Varying a minibinder against an archaeal DNA glycosylase

The target is a putative 3-methyladenine DNA glycosylase from Archaea, or possibly one domain of it. Its binding site is a patch of strands and loops where tyrosines sit among charged residues.

Target sequence: MTELKRLNREFFTKDTKNVARELLGNYLVRETEKGHMIGKILEVEAYLGPDDKASHSYNYRKTERTKVMYMKPGALYIYLIYGLYYCLNVITEPEQMPCAVLIRQLFPIDGIELMIANRNAKIGKNFKNLVDGPGKLCIALDITKDKFNGKDSCSSKSKLYFAQGEKIPKERILFNKRIGVDYAEEDKDRLLRFTIKNEIA

Starting minibinder, 72 residues: SLINPKNLKLMKEAMREEKAEHKDFKPNTPEGLFKDFKEMMDDLGPDIEMGKEEYNRLLEIGKKIIDEVFAE

Predicted complex (target, then binder):
Amino acid sequence: MTELKRLNREFFTKDTKNVARELLGNYLVRETEKGHMIGKILEVEAYLGPDDKASHSYNYRKTERTKVMYMKPGALYIYLIYGLYYCLNVITEPEQMPCAVLIRQLFPIDGIELMIANRNAKIGKNFKNLVDGPGKLCIALDITKDKFNGKDSCSSKSKLYFAQGEKIPKERILFNKRIGVDYAEEDKDRLLRFTIKNEIA
Amino acid sequence: SLINPKNLKLMKEAMREEKAEHKDFKPNTPEGLFKDFKEMMDDLGPDIEMGKEEYNRLLEIGKKIIDEVFAE
Repeated sequence: MTELKRLNREFFTKDTKNVARELLGNYLVRETEKGHMIGKILEVEAYLGPDDKASHSYNYRKTERTKVMYMKPGALYIYLIYGLYYCLNVITEPEQMPCAVLIRQLFPIDGIELMIANRNAKIGKNFKNLVDGPGKLCIALDITKDKFNGKDSCSSKSKLYFAQGEKIPKERILFNKRIGVDYAEEDKDRLLRFTIKNEIA
Repeated sequence: SLINPKNLKLMKEAMREEKAEHKDFKPNTPEGLFKDFKEMMDDLGPDIEMGKEEYNRLLEIGKKIIDEVFAE
């Protein structure tokens, strides 16, 4: 196992769009008593906080769910969508600026047998259906609100963190509209979903 | 199976929360919320733990729950 270098708080303090694009190719790491699981980040979405109608924190909305978004950059924001699936976000920009990046898709790097066991579902060729969606990756990596919401991924003791991976050249990054944000009026058209060319399932 | 009484209760509570959080955006209607729900289900993985038949059943149940929430 190659020694991994954790991404530090300075990485997450930057502008949210830059953090989102720069997360591509880096690793999401989940450490458990049964072993570690590592995925390469292939797809993310940026949520620009108070000025973004698609963001949970639009217009400085602050509820029991969204108060995590006001924590330090690098904090994990995890919520249960429609009562069915968790979505994993990492908080960005200085504390009290409630911006976030949603992790939407991974490619499995290590700990794949554990991921498959956690998914308890049919896994296709080239790991189709394993970690190729925001809810799927949370199931596969055993990521839940109770375990990690509000936790600091930049802490050296964190069991869920981001680490340096592959540097992705700018020309390989695709920009698209975010998914599931039609309610956000004009903001639904902002190109804030970033993917790596030819690596999306 | 995701279709059980506990999960259906959680789905209904989540639909109330989504309706309340999006009240200032158009459309805040049963059709609009169902469109968002279906798009999120398609994105989250329509072939996750269920086949196409079970996925369609979950969509129909979600639609019924949305209608109930808007009738409140």

In the starting design, the binder's first two helices surround target Y82 with A14, M15, E18, L33, F37 and M40. Binder H22 and F25 lie against target Y183, and salt bridges reach target R65, R104 and D182. All structures here are computed, and every effect on binding is a prediction rather than a measurement. Each step mutates the running best and is compared with it.

1. K26I/F37E is predicted to impair binding. Binder K26, in the loop after helix 1, only grazes target Y183 and E185, while F37 in helix 2 rests on target Y82. The variant cannot be placed reliably on the target. Putting a charge beside that aromatic ring is a plausible cause, though the two mutations are not separated here.

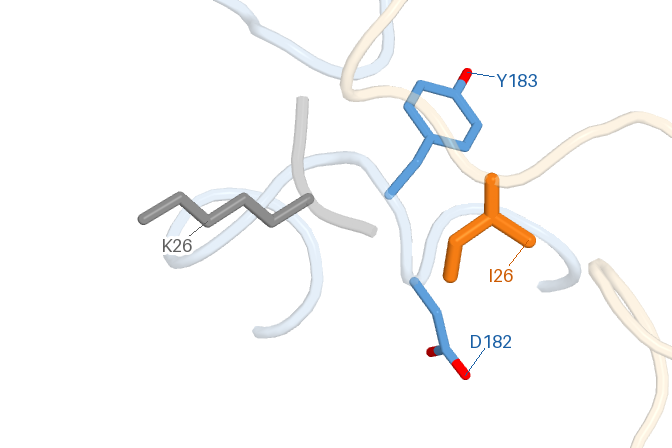
K26I near target D182 and Y183, with the variant laid onto the earlier pose, the old side chain gray, the new one orange and target residues blue. These views use one predicted model apiece and draw its polar contacts as dashes; the discussion ignores those that don't recur across predictions.

2. M15Y is also predicted to impair binding. The helix 1 methionine lies against target Y82, and with tyrosine there the model finds no dependable arrangement. A flexible side chain may fit around the target ring where a rigid, bulkier one cannot. The starting design stays the running best.

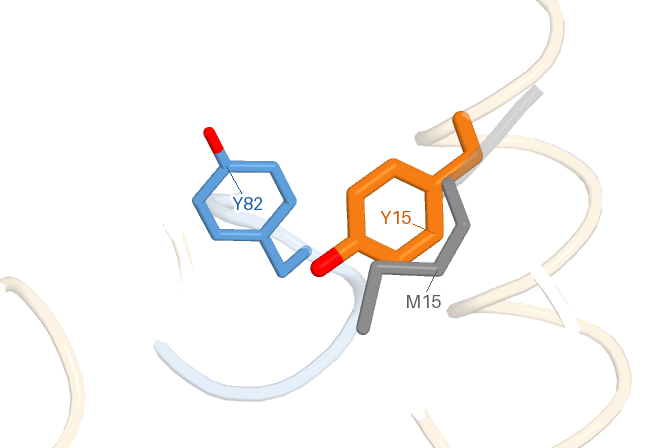
M15Y beside target Y82.

3. D43G/L44R leaves predicted binding about the same. Late in helix 2, glycine gives up the aspartate's salt bridge to target R104 and most of its contact with I179. Arginine keeps the leucine's contacts with target Y85 and P134 and adds a backbone hydrogen bond to Y85, but brings positive charge near R104. Gains and losses may cancel.

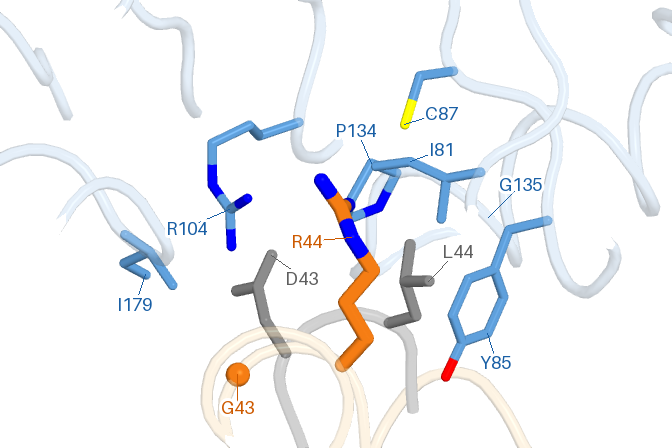
D43G/L44R among target Y85, R104, P134 and I179.

4. With E17Y/D36E, predicted binding hardly changes. Both original residues only skim the target. The new tyrosine in helix 1 leans on target R65 and hydrogen-bonds to it, and the longer glutamate in helix 2 reaches target Y183. These added contacts bring no clear benefit, and neither mutation is kept.

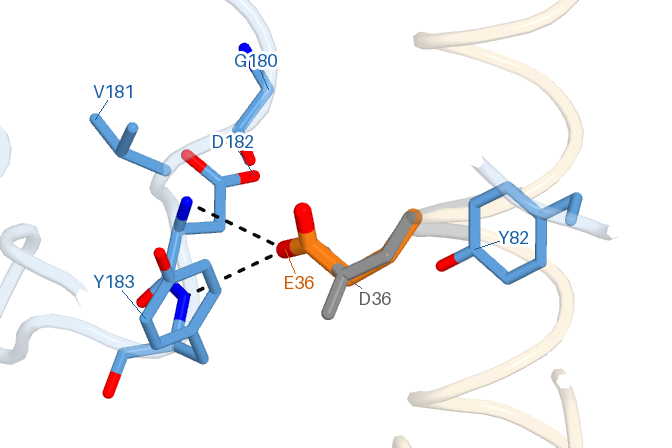
D36E near target Y82, D182 and Y183.

5. E18W is predicted to improve binding greatly. In helix 1, the glutamate forms a salt bridge with target R65 and touches Y82, whereas tryptophan lies against target Y183. Its broad ring probably buries more surface, outweighing the lost charge pair. Elsewhere, binder L2 meets target L84, binder M11 meets target Y82, and binder K26 gains a backbone hydrogen bond to target E185, while binder I48 leaves target Y85. This variant becomes the running best.

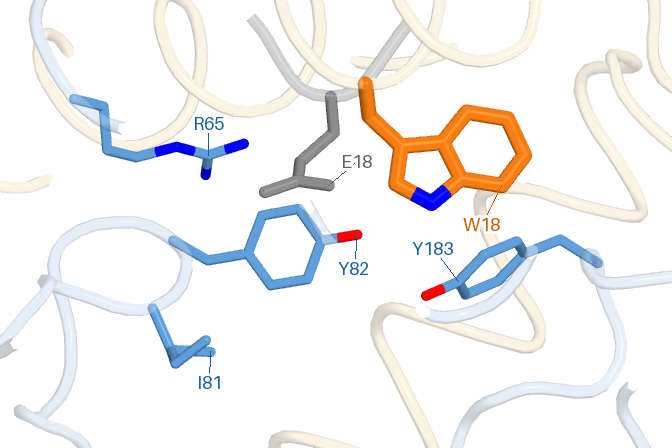
E18W with target R65, I81, Y82 and Y183.

6. A14Q has little effect on predicted binding. The helix 1 alanine touches target Y82. Glutamine keeps that contact, reaches target L80 and hydrogen-bonds to the backbone of L80, Y82 and G83. However, binder L2 loses target L84 and binder E17 loses a salt bridge to target R65, perhaps offsetting the gain. Alanine stays.

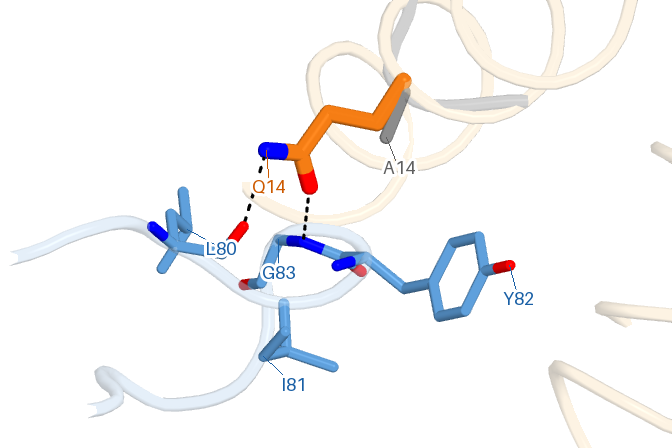
A14Q alongside target L80, Y82 and G83.

7. L44G is predicted to improve binding. At the end of helix 2, leucine rests on target Y85, which glycine hardly reaches. Binder M41 now meets target Y82 and Y85, and binder N7 replaces L2 against target L84. Removing the side chain may let neighboring residues settle more favorably. The running best now carries E18W/L44G.

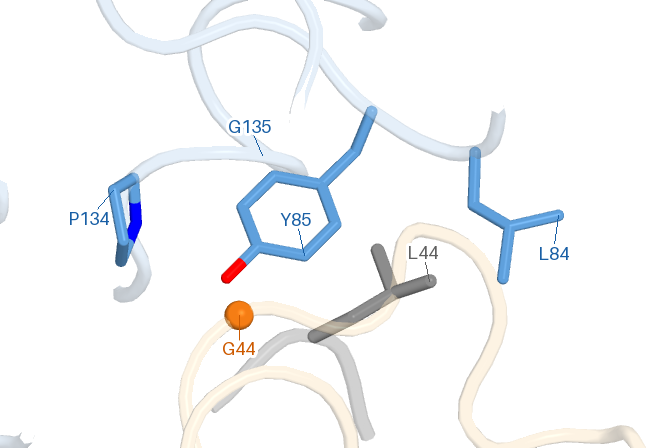
L44G near target L84, Y85 and P134.

8. G44A is predicted to impair binding, so glycine stays. The added methyl group touches target P134, while binder N7 loses target L84. In this design, even a small side chain may shift the fit or restrict a backbone shape that glycine allows.

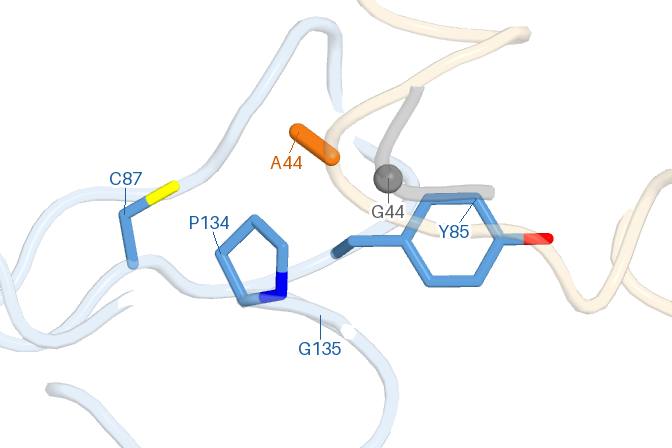
G44A near target Y85, P134 and G135.

9. M40S makes no clear difference to predicted binding. The helix 2 methionine spans target I81, Y82 and G180. Serine touches only Y82 of these but preserves the backbone hydrogen bond to target Y85, which suggests the long side chain is dispensable. Binder D36 gains target Y183 as some contacts with target Y82 and L84 lapse. The mutation is not kept.

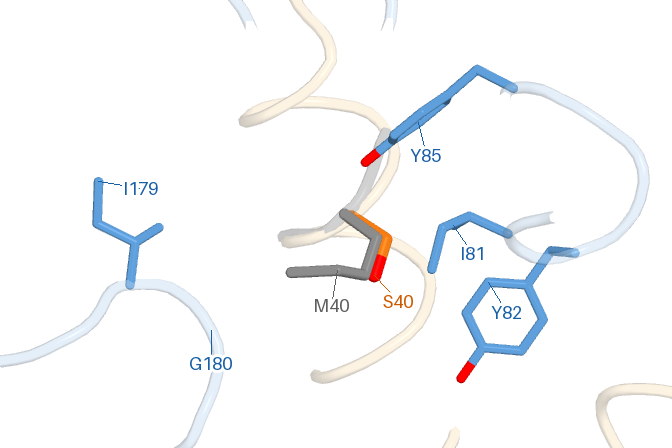
M40S among target I81, Y82, Y85 and G180.

10. F37S is predicted to impair binding severely. Serine removes the helix 2 phenyl ring that sits against target Y82, and the binder no longer docks with any certainty. This lone mutation points to F37 as an anchor, probably because a large nonpolar face suits the tyrosine. That reading also fits step 1.

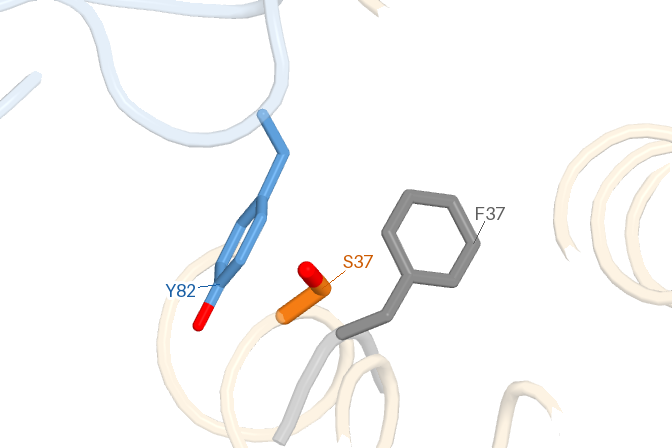
F37S beside target Y82.

11. L33E/M41I is predicted to impair binding sharply. In helix 2, L33 touches target Y82, and M41 spans target Y82, L84 and Y85. Glutamate holds no stable contact, and the branched isoleucine merely brushes L84. New hydrogen bonds from binder D36 to the backbone of target V181 and D182 do not compensate. Lost nonpolar cover around Y82 is a likely cause, but neither mutation can be blamed alone.

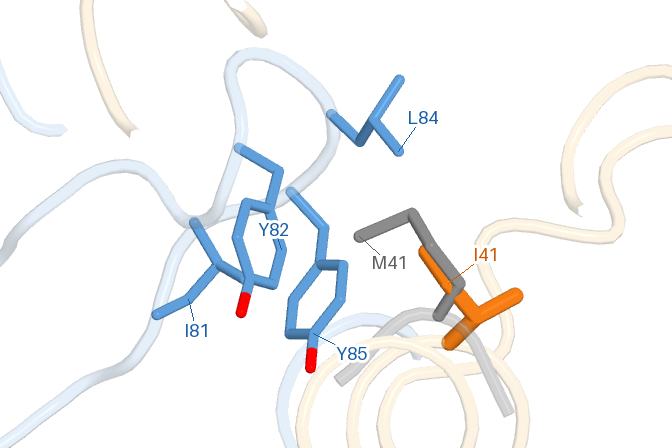
M41I with target Y82, L84 and Y85.

12. M11V/F37V is likewise predicted to impair binding by a wide margin. In helix 1, position 11 trades target Y82 and L84 for G83. Valine at 37 still touches target Y82, but binder D36 loses its hydrogen bond to that residue. Both replacements are nonpolar, so reach and shape appear to matter, although their separate effects are unknown.

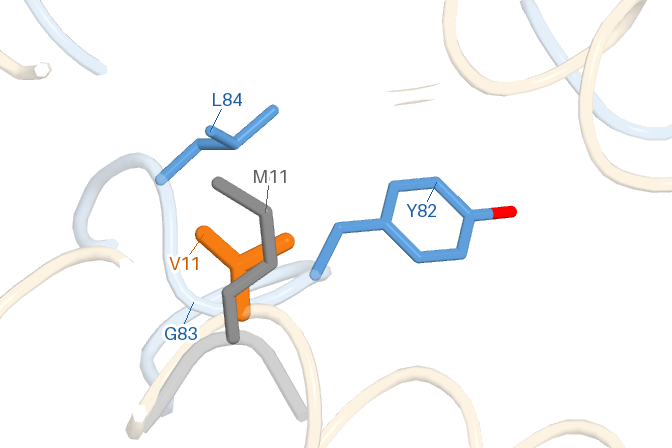
M11V next to target Y82, G83 and L84.

13. P27Q/P46L is predicted to improve binding. Both prolines sit in binder loops. Glutamine keeps the contact with target Y183, while position 46 moves from target Y85 to L84. Binder M41 also loses target Y85, and binder I48 loses target N129. Freer loop backbones or the pairing of leucines could help, but the credit cannot be divided. Both mutations join the running best.

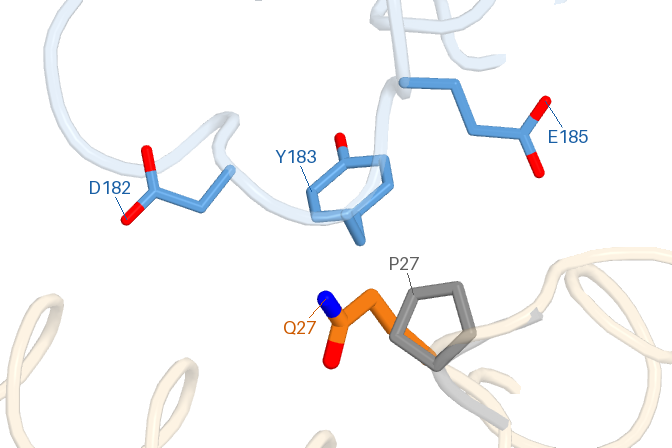
P27Q near target D182, Y183 and E185.

14. G44A, made on this new running best, leaves predicted binding essentially level. Alanine rests on target Y85, which glycine only skims, while binder L46 loses target L84. The contrast with step 8 suggests that the cost of a methyl group depends on the binder's loops. Glycine is retained.

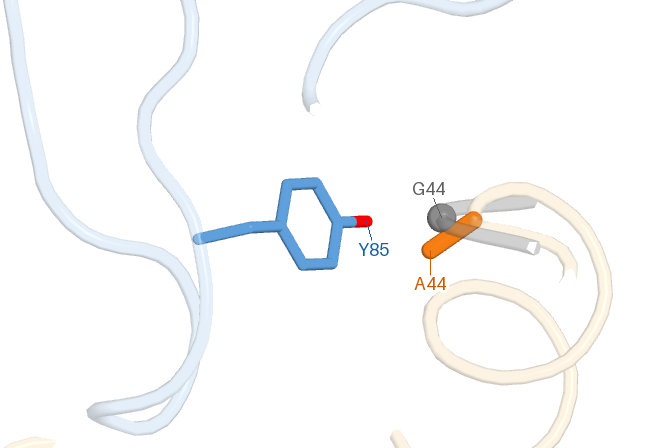
G44A beside target Y85.

15. F25M is predicted to be roughly neutral for binding. Methionine preserves this loop position's contacts with target K53, Y58 and Y183 and adds E185, while binder D43 gains target P134. A sizeable nonpolar side chain seems sufficient here, even without a ring. The running best keeps phenylalanine.

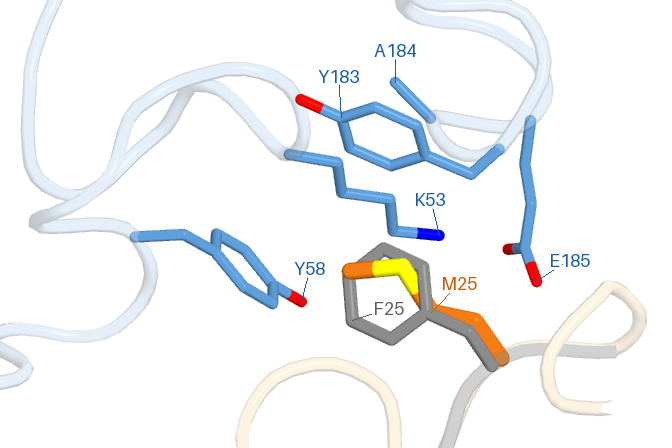
F25M among target K53, Y58, Y183 and E185.

16. After M40I, predicted binding is much the same. Isoleucine retains target I81, Y82 and the backbone hydrogen bond to Y85, exchanging contact with G180 for Y85. Binder W18 and D36 gain contacts with target Y82, while binder M11 loses target L84. As with serine, the position looks tolerant, and methionine stays.

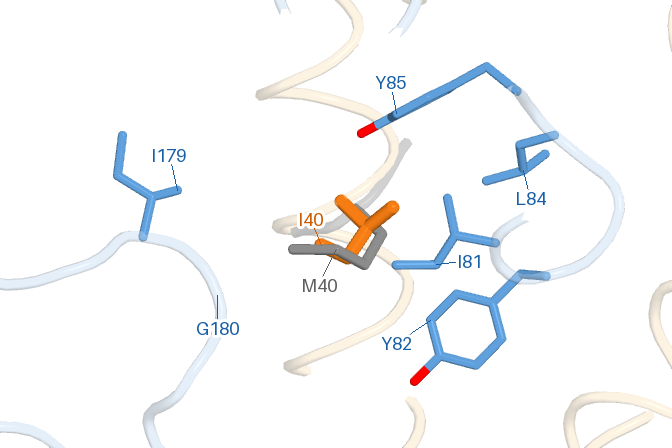
M40I with target I81, Y82, Y85 and G180.

17. M40I/G45D also produces no appreciable change in predicted binding. Isoleucine behaves as in step 16. In the loop after helix 2, aspartate forms a salt bridge with target K136, which glycine scarcely reaches. The charge pair may only repay the cost of shedding water, and neither mutation is carried forward.

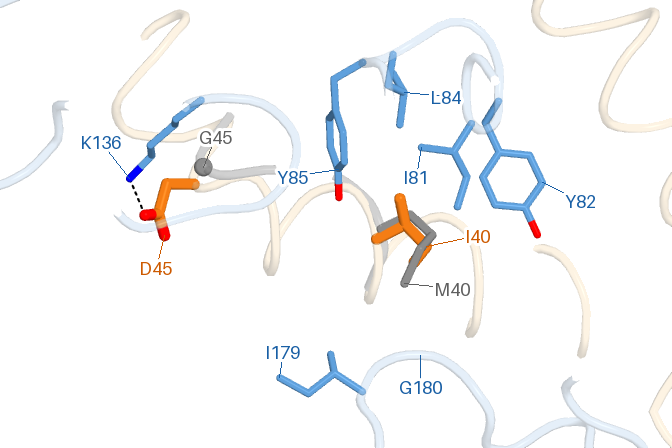
M40I/G45D with target I81, Y82, Y85 and K136.

18. K26L leaves predicted binding about where it is. Lysine and leucine both make a backbone hydrogen bond from this loop to target E185, which probably explains why the side chain matters little. Lysine stays.

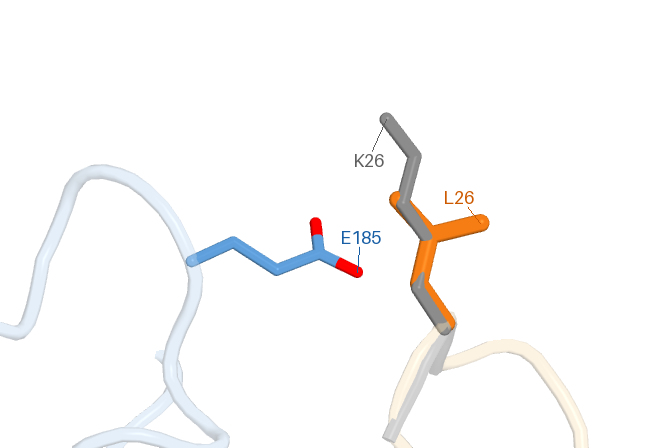
K26L beside target E185.

The overall best is the design from step 13. It carries E18W/P27Q/L44G/P46L and is predicted to bind far better than the start, with a confidently modeled interface.

Final sequence: SLINPKNLKLMKEAMREWKAEHKDFKQNTPEGLFKDFKEMMDDGGLDIEMGKEEYNRLLEIGKKIIDEVFAE

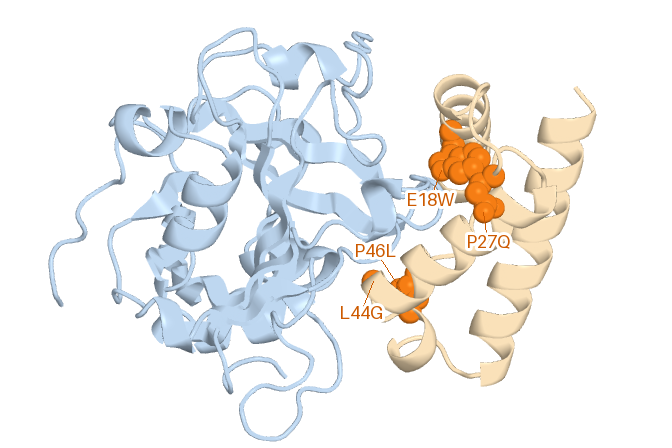
The final complex, with the target pale blue, the binder pale orange and the side chains that differ from the start as orange spheres.

The predictions favor a binder that encloses target Y82 in well-fitted nonpolar side chains. The clearest requirement is a large one, phenylalanine, at binder position 37, and methionine is preferred to tyrosine at 15. Binder M11, L33 and M41 belong to the same cluster, though the evidence for them comes from paired mutations. Target Y183 offers a second anchoring surface, met by tryptophan at binder position 18 alongside H22 and either phenylalanine or methionine at 25.

Near target L84 and Y85, the predictions favor glycine at binder position 44, with alanine tolerated once Q27 and L46 are present. That loop pair is preferred to the two prolines. Binder positions 26 and 40, which make backbone hydrogen bonds, accept all the replacements tried.

The changes to avoid are shrinking or charging binder F37 and disturbing several residues of its cluster at once. Extra hydrogen bonds or salt bridges from binder positions 14, 17 and 45 bring no clear predicted gain, so the fit around target Y82 and Y183 comes first.